Student: What chemical problem does this site on gamma-glutamylcyclotransferase from Oscillatoriales pose for a 70-residue minibinder?

The target: MNRVFAYGSNLDPQRLKLRAPSWDGTFKRARLPQRELRFNKRSFKYGVAANIFPHQHRSVWGIVIELNREDLAAIDRCEGFPIHYDRLSTQLFLDDRREISAYVYRANPEFILEGKTPSSDYLNYVVRGAQACSLPEDYIRAIARLGKTESSVN

The starting binder: MEKELTDEEYIISRAIAVIFQIREKGLSAEATRAIFSRYSEREREILEKLAKMSTEEIRALEKRIFQFID

Tutor: It mixes charged side chains with aromatic and aliphatic ones, so a binder must cover greasy surface without stranding charges away from water. All structures and outcomes here are computed, and none has been checked by experiment. The starting binder has no reliably predicted placement.

Student: What does Q21H in the binder's first helix do?

Tutor: It ranks worse than the start. Neither version docks convincingly, so contacts cannot explain why.

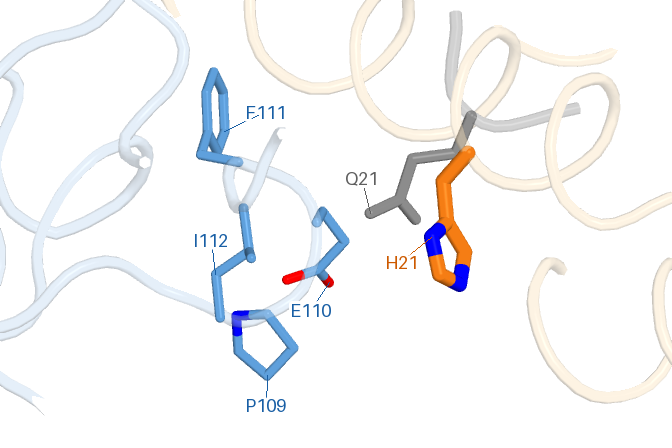
Q21H near target P109, E110, F111 and I112, with the old side chain gray, the new one orange and target residues blue. Here and below, any dashes link polar atoms that lie close in one sampled model; the text goes by what most predictions agree on, which may be fewer bonds.

Student: And I69N, in the binder's tail?

Tutor: Computed binding goes down. A hydrophobic side chain becomes polar, but the placement remains too uncertain to identify a lost contact.

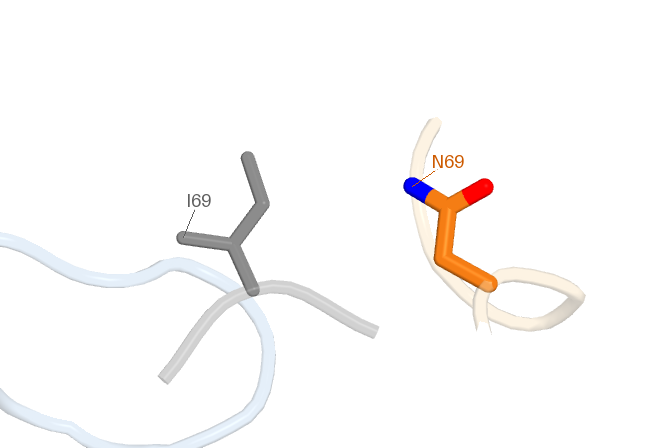
I69N, with the old binder laid onto the new pose and no target residue close enough to draw.

Student: What about V18Y in the first helix?

Tutor: It is predicted to be neutral. Adding a large ring leaves the docking unresolved.

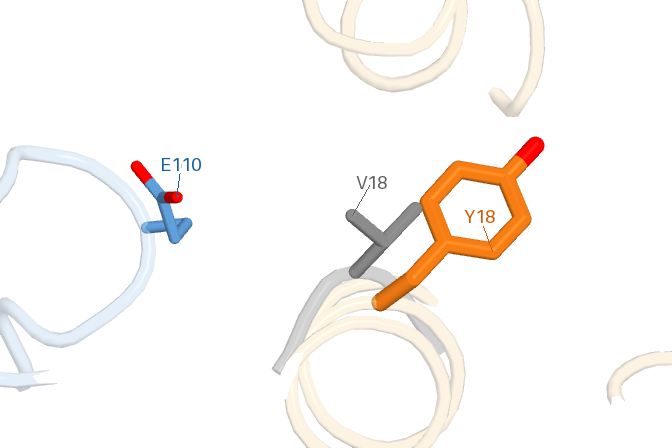
V18Y beside target E110.

Student: And E24I, further along that helix?

Tutor: The ranking hardly moves, and trading charge for hydrophobic bulk yields no dependable pose. The start remains the running best.

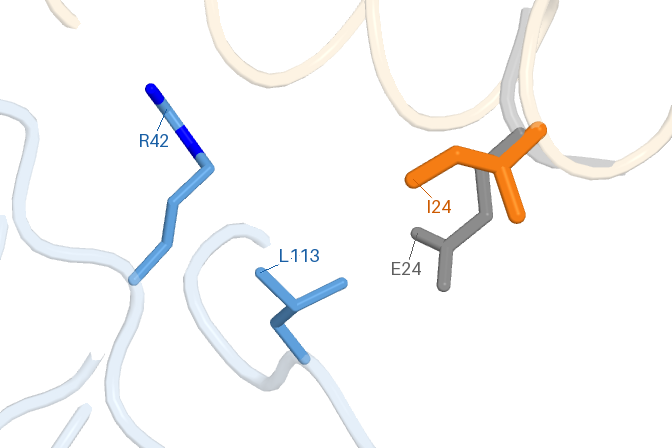
E24I near target R42 and L113.

Student: What happens with R14K/F20L, both in the first helix?

Tutor: The pair is expected to help and becomes the running best. A credible pose emerges, with binder K14 against target I83 and E110, and binder L20 against target R42. Smaller side chains may let the helix settle, though neither mutation can be credited alone.

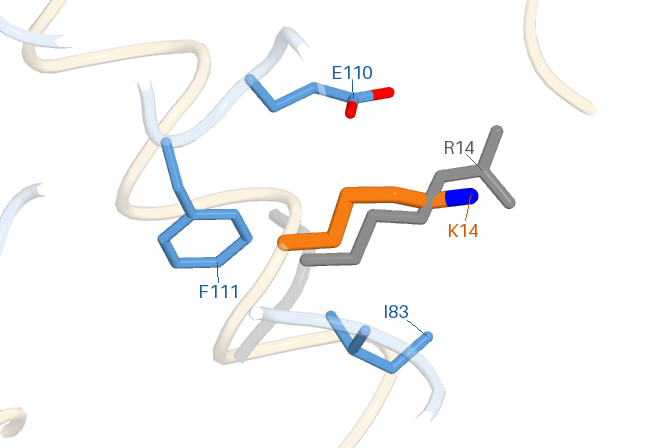
R14K near target I83, E110 and F111.

Student: Building on that, what about A17R/Q21F in the same helix?

Tutor: Computed binding drops sharply, and the pose becomes unreliable. Binder A17 sat against target E110 and F111, while binder Q21 hydrogen-bonded to the backbone of target P109, E110 and I112. Arginine may crowd the interface, and phenylalanine cannot make those bonds; either could be responsible.

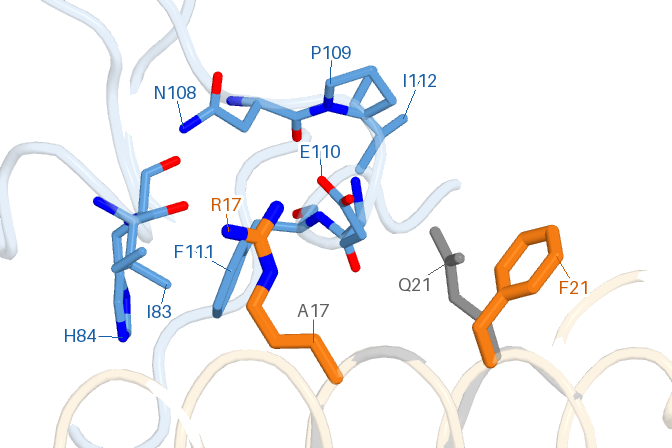
A17R/Q21F laid onto the earlier pose, near target P109, E110, F111 and I112.

Student: How does E24L fare?

Tutor: It is predicted to be deleterious. Binder E24 forms a salt bridge with target R42, which leucine cannot keep, and the docking turns uncertain. E24I was probably neutral because that background had no settled interface to lose.

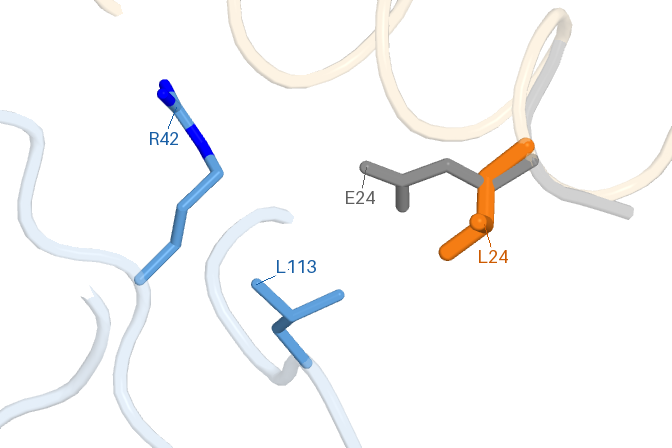
E24L near target R42 and L113.

Student: What about Y10W, early in the first helix?

Tutor: It ranks far better and is carried forward. Tryptophan touches target G80 and I83, as tyrosine did, but its broader ring plausibly covers them more fully. Elsewhere, binder I16 reaches target F44, and binder Q67 loses a backbone hydrogen bond to target K45.

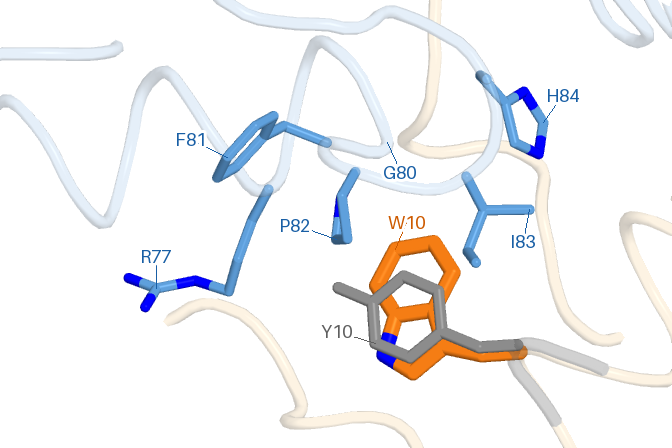
Y10W with target residues including G80, I83 and H84.

Student: And F66D, in the fourth helix?

Tutor: Computed binding rises greatly, making this the running best. Phenylalanine rested on target F44, whereas aspartate lies against target H84, a plausible polar partner. Binder K63 and Q67 now meet F44, while binder I16 leaves it and binder K14 leaves target I83. The gain may come from this repacking as much as from the charge.

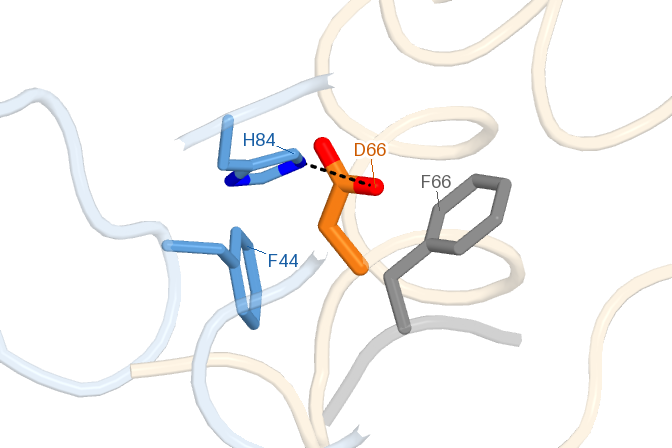
F66D with target F44 and H84.

Student: What does the reversion K14R do?

Tutor: It is predicted to be neutral, so lysine stays. Both touch target E110. Arginine adds a salt bridge there and contact with target I83, but binder Q21 loses its bond to the E110 backbone, perhaps cancelling the gain.

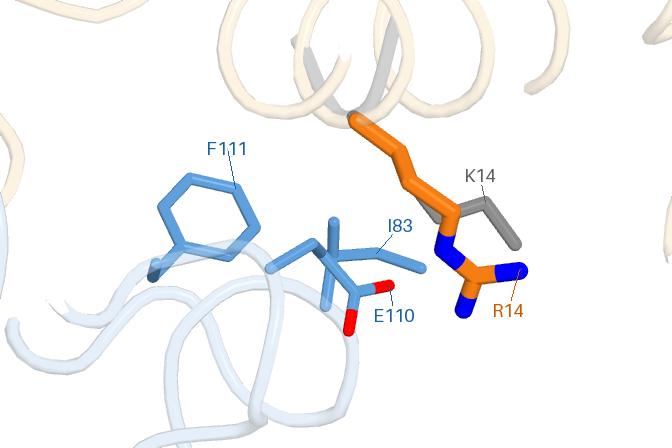
K14R near target I83, E110 and F111.

Student: What about D66P/D70S, in the fourth helix and tail?

Tutor: That variant ranks worse. Proline gives up the contact with target H84 and may distort the helix. Binder D70 made salt bridges with target R15 and R19; serine hydrogen-bonds to target S9 and E79, among others, but cannot replace those charge pairs. The mutations' effects cannot be separated.

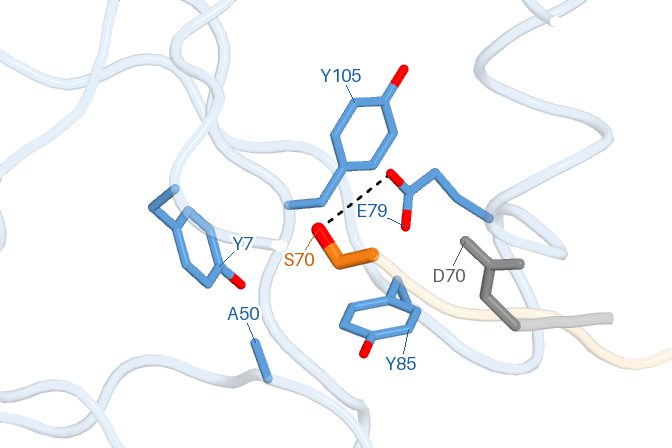
D70S near target Y7, E79 and Y85, with the old binder laid onto the new pose.

Student: And Q21N/E62R, in the first and fourth helices?

Tutor: They are expected to hurt badly. Asparagine loses glutamine's bonds to the target backbone, perhaps through shorter reach. Binder E62 lay against target F44, while arginine only grazes target I83. The binder also shifts, so blame is hard to assign.

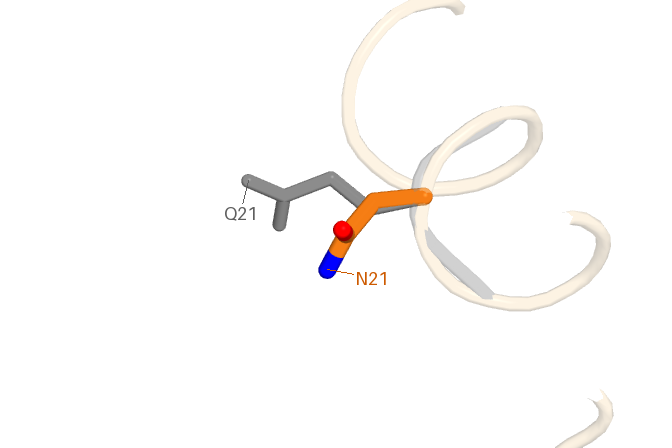
Q21N, with the old binder laid onto the new pose and no target residue close enough to draw.

Student: What does E4I do, in the binder's opening loop?

Tutor: Computed binding falls steeply. Glutamate formed a salt bridge with target R77; isoleucine touches R77 and target C78 without pairing the charge. The binder moves, and although its E2 finds new salt bridges, its W10 leaves target I83 and its S13 stops hydrogen-bonding to target H84.

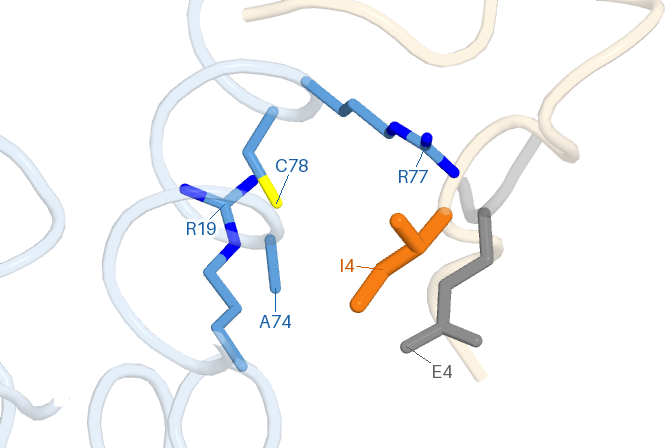
E4I near target R77 and C78, with the old binder laid onto the new pose.

Student: And Y39A, in a middle loop?

Tutor: It ranks far worse. Tyrosine hydrogen-bonded to target E110, which alanine cannot reach. Binder K14 gains a salt bridge to E110, but binder Q21 loses its bond to that residue's backbone. The tyrosine may organize this polar network.

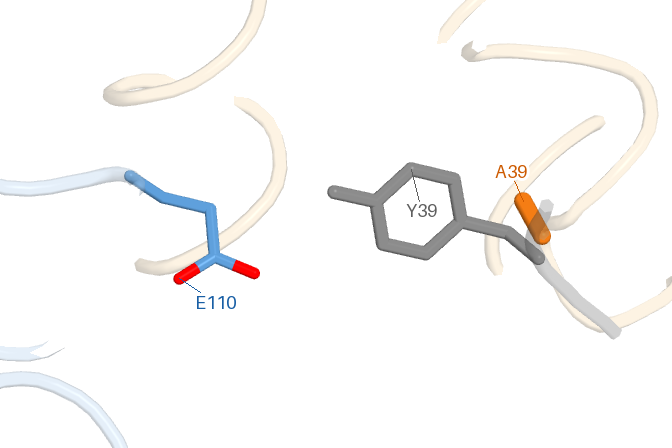
Y39A beside target E110.

Student: How about E4L?

Tutor: It is predicted to be strongly deleterious. Leucine loses the bridge to target R77 and merely brushes target A74 and C78. The binder shifts and sheds first-helix contacts, as with isoleucine, suggesting that glutamate's charge holds it in register.

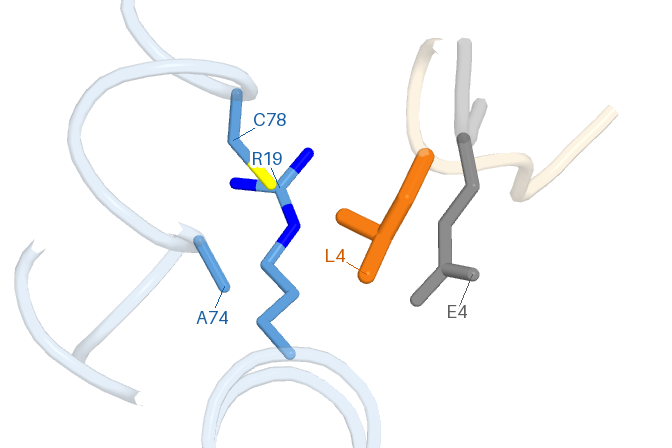
E4L near target R19, A74 and C78, with the old binder laid onto the new pose.

Student: What about I69Q/D70S in the tail?

Tutor: Computed binding goes down a long way. Binder I69 nestled against target G80 and H84, whereas glutamine makes only glancing contacts. Serine hydrogen-bonds to target E79 but lacks aspartate's salt bridges. Both losses could contribute.

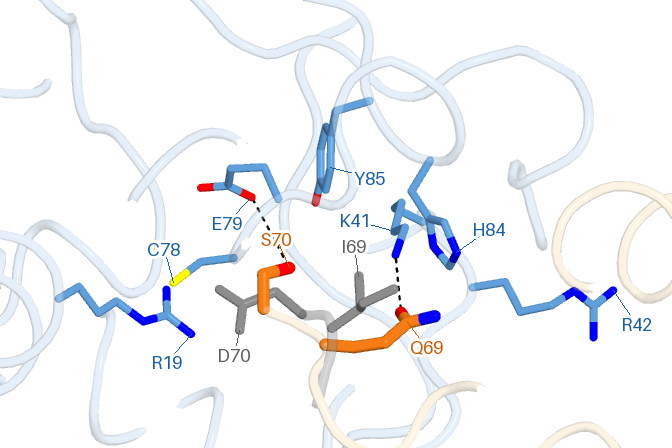
I69Q/D70S near target R19, K41, E79 and H84.

Student: And D70Y?

Tutor: It is expected to hurt. Tyrosine hydrogen-bonds to target K41 and lies against target Y46, C78, E79 and Y85, but the bridges to target R15 and R19 disappear. Those arginines seem to favor an acidic side chain, even with E79's like charge nearby.

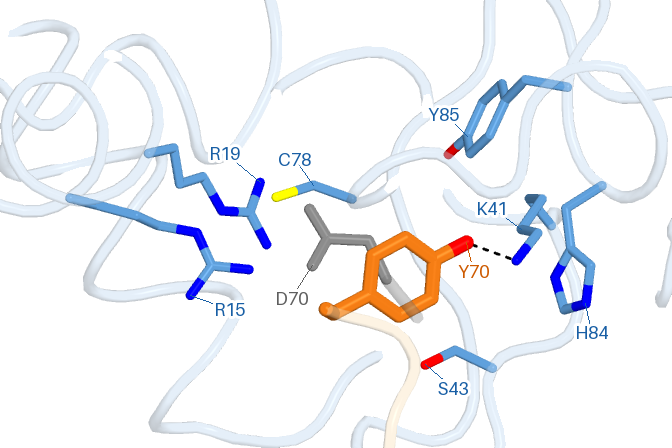
D70Y near target R15, R19, K41 and Y85.

Student: Which design is best overall?

Tutor: The one carrying Y10W/R14K/F20L/F66D, which ranks far better than the start and has a confidently predicted interface.

Its sequence: MEKELTDEEWIISKAIAVILQIREKGLSAEATRAIFSRYSEREREILEKLAKMSTEEIRALEKRIDQFID

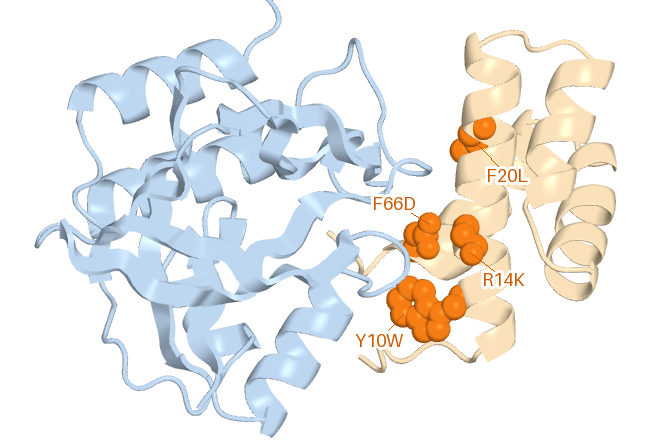
The final complex, with the target pale blue, the binder pale orange and side chains that differ from the start as orange spheres.

Student: So what does this target want from a binder?

Tutor: The predictions favor acids facing its arginines: binder E4 at target R77, binder E24 at target R42, and binder D70 at target R15 and R19. They favor tryptophan at binder position 10, over target G80 and I83, and aspartate rather than phenylalanine at 66, beside target H84.

Around target E110, they favor binder Y39 and Q21 as hydrogen-bond donors, with lysine or arginine at binder position 14. Keeping binder A17 small, L20 aliphatic and I69 hydrophobic also fits, though the evidence from a settled pose comes only from paired mutations. Avoid swapping the paired acids for uncharged side chains or stripping the donors around E110, because new contacts elsewhere did not make up for those losses in predicted binding.